The target is the UPF0437 protein asl1434 from Nostoc sp.: MQVEETSIEEIQTKIKRLNSKAGQMKMDLHDLAEGLPTDYTQLMDVAAATYEIYRQLDELKQELKKLENAK

The starting antibody Fv, numbered sequentially along each chain: VH: EVQLVESGAEVKKPGSSVKVSCKASGDTSDILILSWVRQAPGQGLEWMGGIITFIGKANYAQKFQGRVTITADESTSTAYMELSSLRSEDTAVYYCARVTRAPRRRRRLRAIMDVWGQGTTVTVSS VL: QSALTQPASVSGSLGQSVTISCTGSSSDVRLMSFISWYQQHPGKAPNLMIYDTDRASGVSNRFSGSKSGNTASLTISGLQAEDEADYYCSSFLSIRRFVFGGGTKLTVL

A model of the two together, with the target as the first chain:
Amino acid sequence: MQVEETSIEEIQTKIKRLNSKAGQMKMDLHDLAEGLPTDYTQLMDVAAATYEIYRQLDELKQELKKLENAK
Amino acid sequence: EVQLVESGAEVKKPGSSVKVSCKASGDTSDILILSWVRQAPGQGLEWMGGIITFIGKANYAQKFQGRVTITADESTSTAYMELSSLRSEDTAVYYCARVTRAPRRRRRLRAIMDVWGQGTTVTVSS
Amino acid sequence: QSALTQPASVSGSLGQSVTISCTGSSSDVRLMSFISWYQQHPGKAPNLMIYDTDRASGVSNRFSGSKSGNTASLTISGLQAEDEADYYCSSFLSIRRFVFGGGTKLTVL
């Protein structure tokens, strides 16, 4: 119980941090797109970073859901 | 508030390597991109490279390509810069800096280096 | 040699104004599209003062930035003793690529 609650708290903290990073990268991707074709060479890096943040968020949300359902 | 704290001063022999760390403290949710900048004694600032910490993808100034490696460990909120094949002209202060979106800019991605580490002195001597 | 050229030194008297220039050495218009200015006191890390034409948070309105053609300028009015420092312009080329000018030593007489 105490170990599971600590793990839930750790995952919730990671989700909060990743949501903040996701918001920033999403705005960067938006601004880059608005300026195209200028700076198109940044597209792959900015998009890859945005994709990776959301991929990890999805994994953490699924893990949190499993832990909360196991109570 | 974010702070960047670098590792302590180093004395190295020519031909060796140095690895400088840059640990972020405070609210690290704002740490996405870091640059490394060096300054030799009596000289100007020189951009070495930068990294998107979250994906570990770095880019380097051509001058340092092949000798510098920039990495990040998200679990410890720490970035690293390793410079190999050290020469006496690599004697410098090495800074890390947070790269962040410039305020009040829209329709163009623009960034600034707004938070700096205290600098790490690396001395290369025989 | 840096792609951004600054004078090696400038000087001015207390209470006067000085201007530090930063000129692109390339015809690439991207080089001068977004220039920032950093102040560095001896033994200290650089500190962001100006980005494009805007002041960074907490920076005195005595500092102003401007751009005309291939040259960006930092103007410091009402010079004070603490303004004596090195000043660097920097070009933003991408989120993982910056270039610095050679730096300008400001002496307050």

All structures and binding outcomes here are computer predictions, not measurements.

The first variant, heavy I31V/L32Q/A111V, is predicted to destabilize the complex severely. In the starting CDR-H1, the Ile31 backbone hydrogen-bonds to target Lys21, and Leu32 rests against target Lys21, Gln24 and Met25. Ala111 in CDR-H3 has no lasting contact. The variant cannot be placed reliably on the target, so its contacts are unknown and no single swap can be blamed. The starting sequence remains the working design.

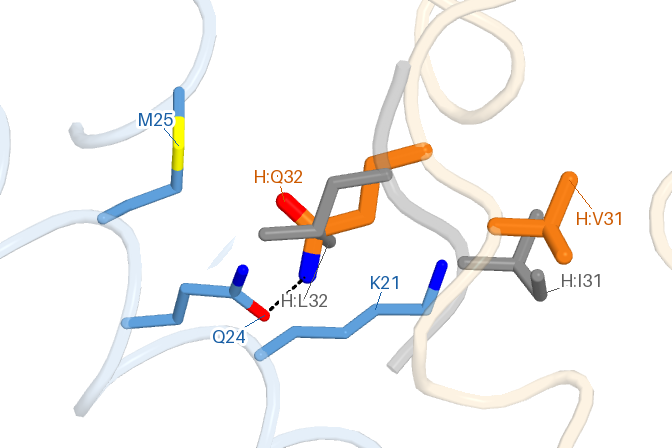
Heavy L32Q and I31V with target Lys21, Gln24 and Met25, showing old side chains in gray, new ones in orange and target residues in blue. Dashes in these pictures mark polar contacts in a single prediction; a bond that most other predictions lack is treated as absent in the text.

Heavy R107F comes out behind in the prediction and is dropped. Arg107 in CDR-H3 forms a main-chain hydrogen bond with the backbone of target Gly35, whereas phenylalanine finds no stable partner. Nearby heavy Arg105 and Arg108 gain contacts, but CDR-H1 loses hydrogen bonds to target Lys21 and Gln24. The aromatic ring may reposition the loop, with effects across the interface.

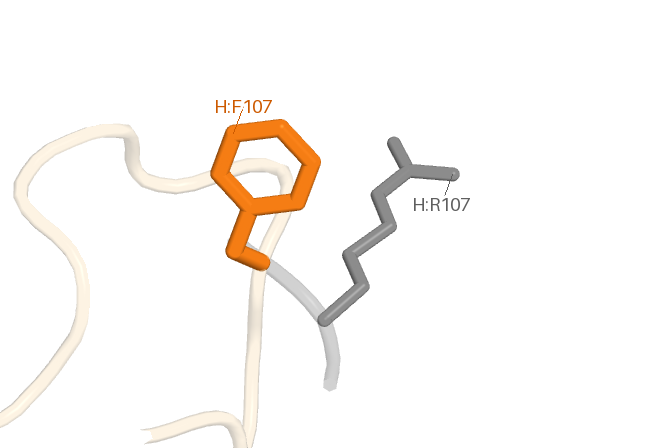
Heavy R107F, with the previous binder superimposed on the new pose.

Heavy L32N is predicted to be neutral. Asparagine keeps leucine's contact with target Gln24 but trades packing against Lys21 and Met25 for hydrogen bonds to Arg17 and Ser20, and the antibody sits differently. The polar gains plausibly offset the lost hydrophobic contact. The working design is unchanged.

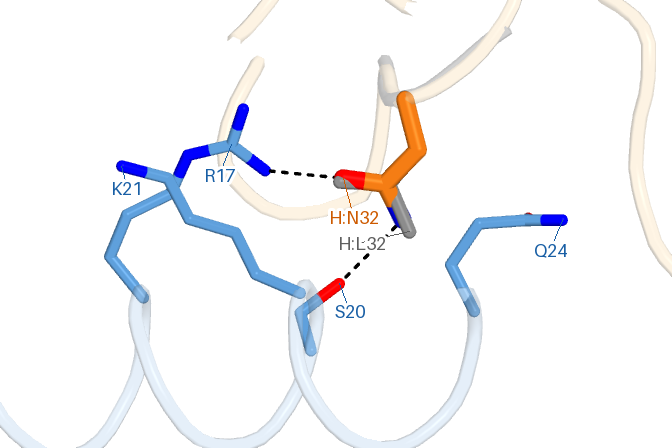
Heavy L32N with target Arg17, Ser20, Lys21 and Gln24, the previous binder overlaid on the new pose.

For heavy R101K/R107N with light L93N, predicted affinity is lower. Heavy Arg101 originally lies against target Met27 and forms salt bridges with Asp28 and Asp31, heavy Arg107 bonds to target Gly35, and light Leu93 grazes target Gln42. Lysine may span neighboring carboxylates less well than arginine's broad guanidinium group, but the variant yields no trustworthy structure for checking this. None of the swaps is kept.

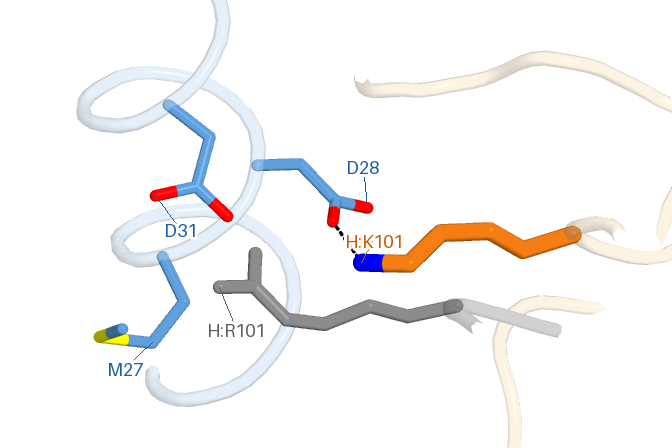
Heavy R101K with target Met27, Asp28 and Asp31.

Heavy R107K is computed to be favorable. Lysine preserves the backbone hydrogen bond to target Gly35 and adds packing against Glu34, which also gains a salt bridge from heavy Arg105. A slimmer cationic side chain seems to let CDR-H3 fit this acidic patch more closely. This variant becomes the working design.

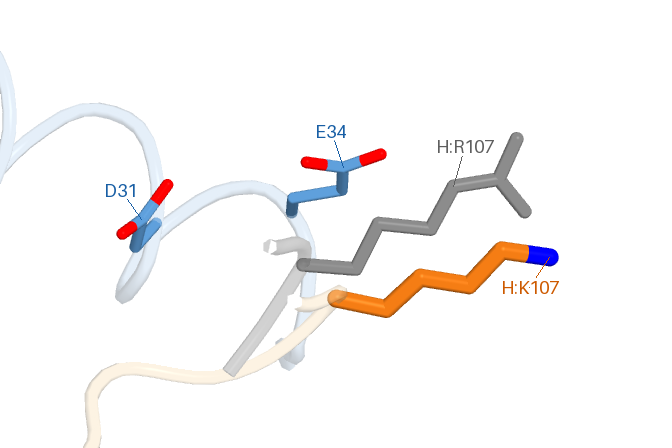
Heavy R107K with target Asp31 and Glu34.

Heavy L32M probably comes out behind in the prediction. Like leucine, methionine contacts target Lys21 and Met25, but it reaches Ile53 in place of Gln24. In CDR-H3, Arg105 loses its salt bridge to target Glu34 while Arg106 gains one to Asp31. These exchanges do not clearly explain the result, and leucine stays.

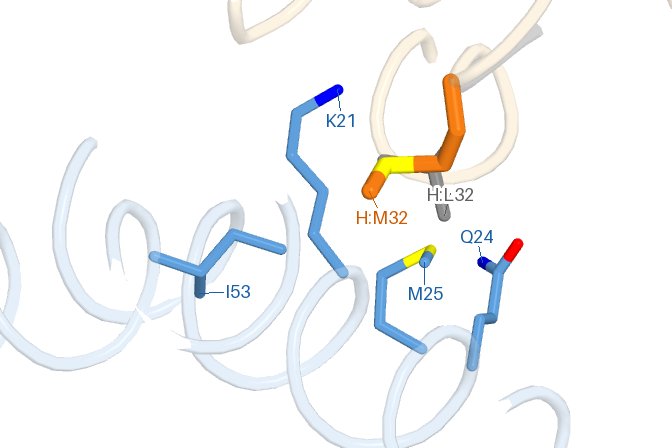
Heavy L32M with target Lys21, Gln24, Met25 and Ile53.

Heavy S29F is predicted to be deleterious. Ser29 in CDR-H1 sits against target Arg17, hydrogen-bonds to Ser20 and reaches Gln24 through its backbone. Phenylalanine only brushes target Arg17 and Lys21. Although heavy Asp27 gains a salt bridge to Arg17, heavy Leu32 and Phe54 both lose their packing against Lys21. The ring is likely too bulky for this polar spot, and the swap is discarded.

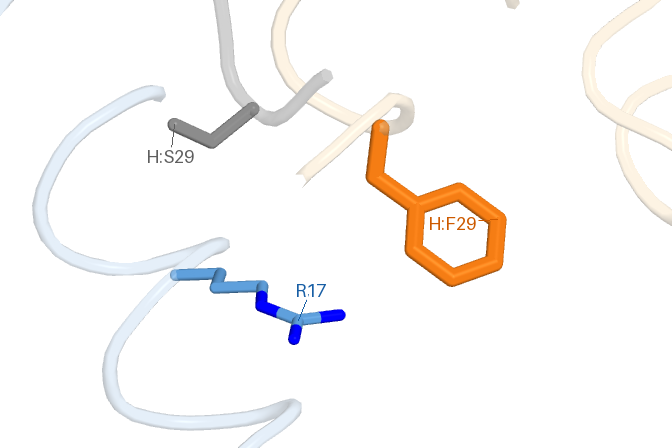
Heavy S29F with target Arg17, the previous binder superimposed on the new pose.

Heavy R105H/R108M with light I95H is computed to be unfavorable, with some doubt. Heavy His105 gives up the salt bridge to target Glu34. Where heavy Arg108 leans on target Thr38, methionine only skims Thr38 and Asp39. Light residue 95 exchanges a backbone hydrogen bond to target Gln42 for contact with Thr41. Removing positive charge near an acidic surface may contribute, but the swaps cannot be separated. The working design stands.

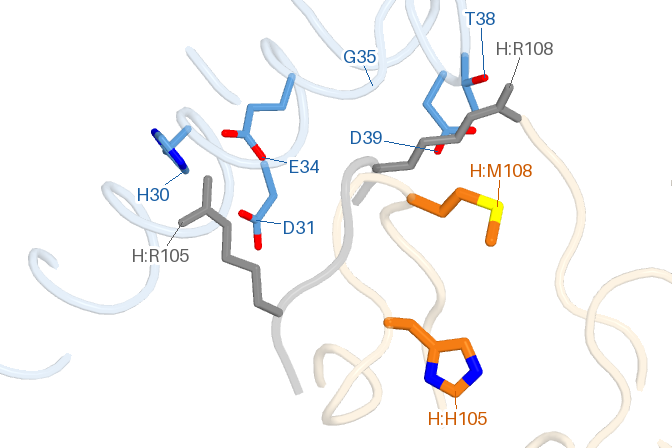
Heavy R108M and R105H with target His30, Asp31, Glu34, Gly35, Thr38 and Asp39.

With heavy L32D/R108G and light D54N, predicted affinity is much higher. Heavy Asp32 replaces leucine's packing with a salt bridge to target Lys21. Heavy Gly108 gives up arginine's contact with target Thr38 and hydrogen-bonds, backbone to backbone, with Asp31. Light residue 54 in CDR-L2 has no persistent contact in either form.

The antibody also shifts. In CDR-H2, Phe54 meets target Met25 and Ile55 engages Ile53 and Gln56, while CDR-H1 loses hydrogen bonds to target Gln24. Charge pairing and the close approach that glycine allows are both plausible causes, though neither is isolated. All three swaps enter the working design.

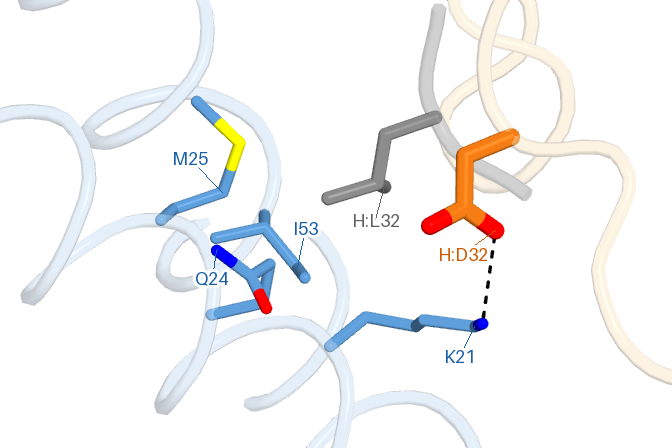
Heavy L32D with target Lys21, Gln24, Met25 and Ile53.

Heavy D30E leaves predicted affinity essentially unchanged. Aspartate already pairs with target Lys21, and the longer glutamate also reaches Arg17. The added salt bridge may barely repay the cost of desolvating and ordering a flexible side chain. Aspartate is retained.

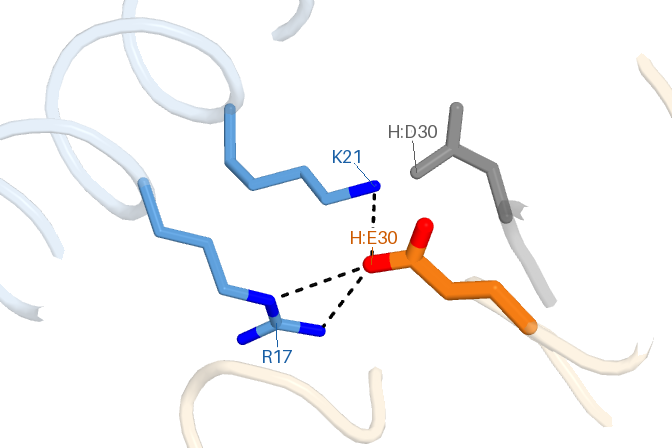
Heavy D30E with target Arg17 and Lys21.

Heavy K57L/K107R/A111M comes out level in the prediction. In CDR-H2, Leu57 contacts target Ala49, where lysine lay against Glu52. Heavy Arg107 adds a salt bridge and a hydrogen bond to the existing contact with target Glu34, and heavy Met111 just reaches target Asp28. Losses elsewhere, including the salt bridge from heavy Arg104 to target Asp31, may cancel these gains. The variant is set aside.

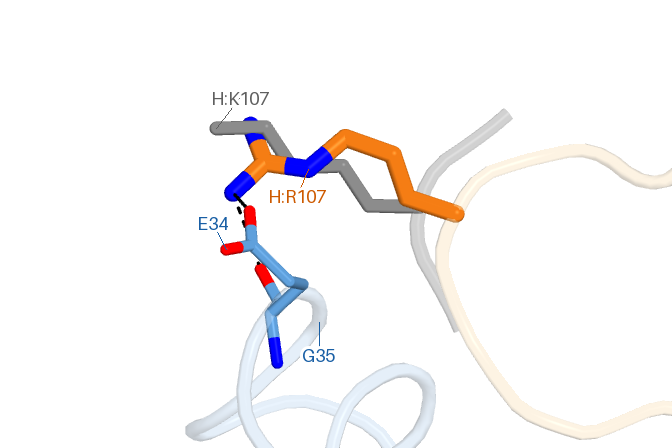
Heavy K107R with target Glu34 and Gly35.

Heavy N59K is predicted to destabilize the complex. Asn59 in CDR-H2 hydrogen-bonds to target Asp45, whereas lysine lies against it without forming a salt bridge. Light Arg96 also loses its hydrogen bond to the Asp45 backbone. The longer side chain may crowd this site despite its complementary charge, and it is not adopted.

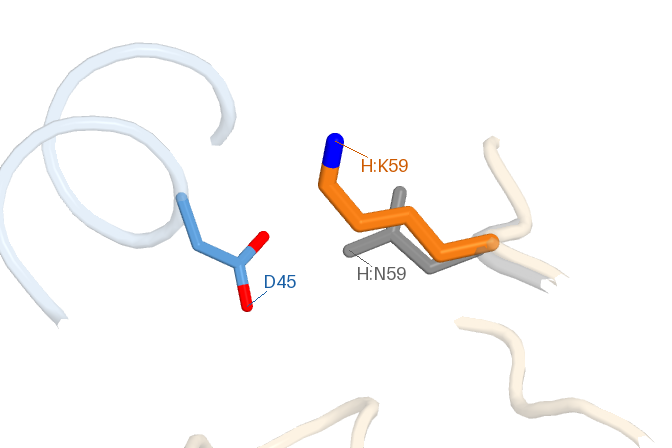
Heavy N59K with target Asp45.

Heavy K57L/R106G/A111M is predicted to be slightly beneficial. Heavy Leu57 again trades target Glu52 for Ala49, a suitable nonpolar partner, and heavy Met111 again grazes target Asp28. Heavy residue 106 has no regular partner before or after. Light Ser33 gains a hydrogen bond to target Asp39 and light Ile95 meets Val46, while heavy Asn59 loses its bond to Asp45. This variant differs from the earlier Leu57/Met111 combination at both 106 and 107, so glycine alone cannot take the credit. It becomes the working design.

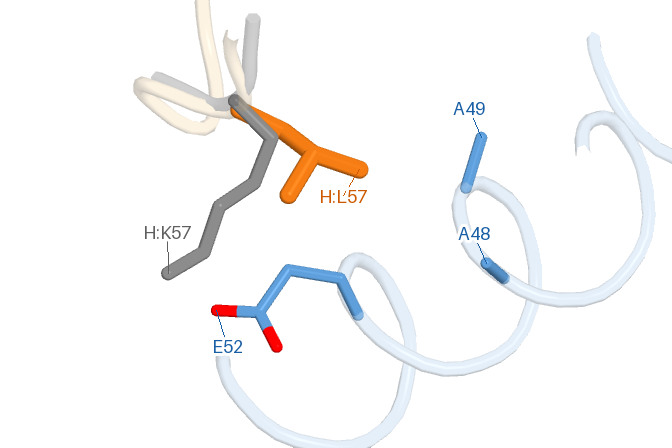
Heavy K57L with target Ala48, Ala49 and Glu52.

Light L31D/I95S/R97N lowers predicted affinity. Ile95 in CDR-L3 covers target Asp45 and Val46, while the smaller serine hardly reaches Asp45. Light positions 31 and 97 make no sustained contact either way, but heavy Arg110 loses its salt bridge to target Asp39 and heavy Leu109 its backbone bond to Gln42. Reduced packing and a more negative light chain near an acidic surface could both contribute. The swaps are rejected.

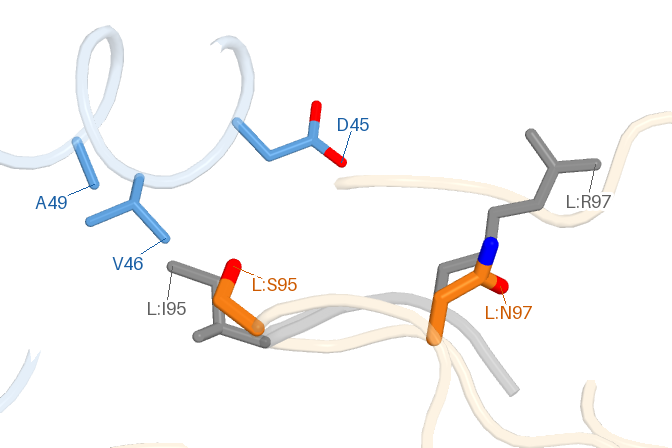
Light I95S and R97N with target Asp45, Val46 and Ala49.

The best design overall carries heavy L32D/K57L/R106G/R107K/R108G/A111M and light D54N, and comes out far ahead of the start in the prediction: VH: EVQLVESGAEVKKPGSSVKVSCKASGDTSDIDILSWVRQAPGQGLEWMGGIITFIGLANYAQKFQGRVTITADESTSTAYMELSSLRSEDTAVYYCARVTRAPRRGKGLRMIMDVWGQGTTVTVSS VL: QSALTQPASVSGSLGQSVTISCTGSSSDVRLMSFISWYQQHPGKAPNLMIYDTNRASGVSNRFSGSKSGNTASLTISGLQAEDEADYYCSSFLSIRRFVFGGGTKLTVL

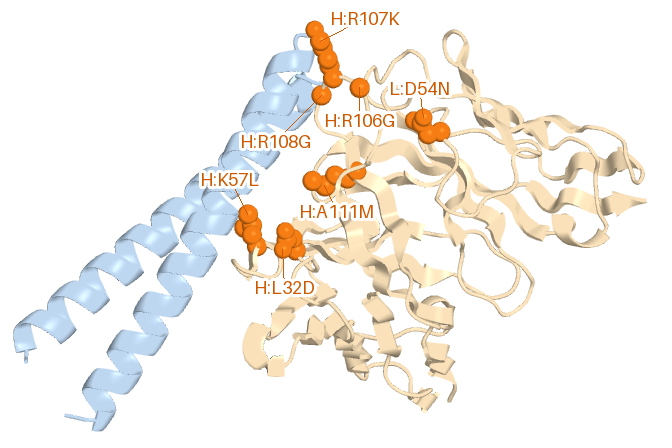
The final complex, with the target in pale blue, the binder in pale orange and side chains that differ from the start as orange spheres.

The predictions favor a binder that matches distinct patches on this target. The basic patch takes acidic partners, with heavy Asp32 at target Lys21 and heavy framework Glu74 at Arg17. The surface around target Ala49 and Ile53 takes hydrophobic side chains, supplied by heavy Phe54, Ile55 and Leu57.

The acidic stretch takes cations. Heavy Arg101, Arg105, Lys107 and Arg110 meet target Asp28, Asp31, Glu34 and Asp39 respectively, and light Arg96 pairs with Asp45. Among them, heavy Gly108 offers a backbone hydrogen bond, while heavy Leu109 and light Ile95 supply nonpolar contact with target Leu32 and Val46. Of the retained swaps, only lysine at heavy 107 shows a predicted gain on its own.

The predictions disfavor phenylalanine at heavy 29 or 107, lysine at heavy 59 and probably methionine at heavy 32. Combined swaps suggest, less directly, keeping heavy Arg101, heavy Arg105 and light Ile95. An extra salt bridge does not by itself ensure higher predicted affinity, so each new contact is best weighed against those it displaces.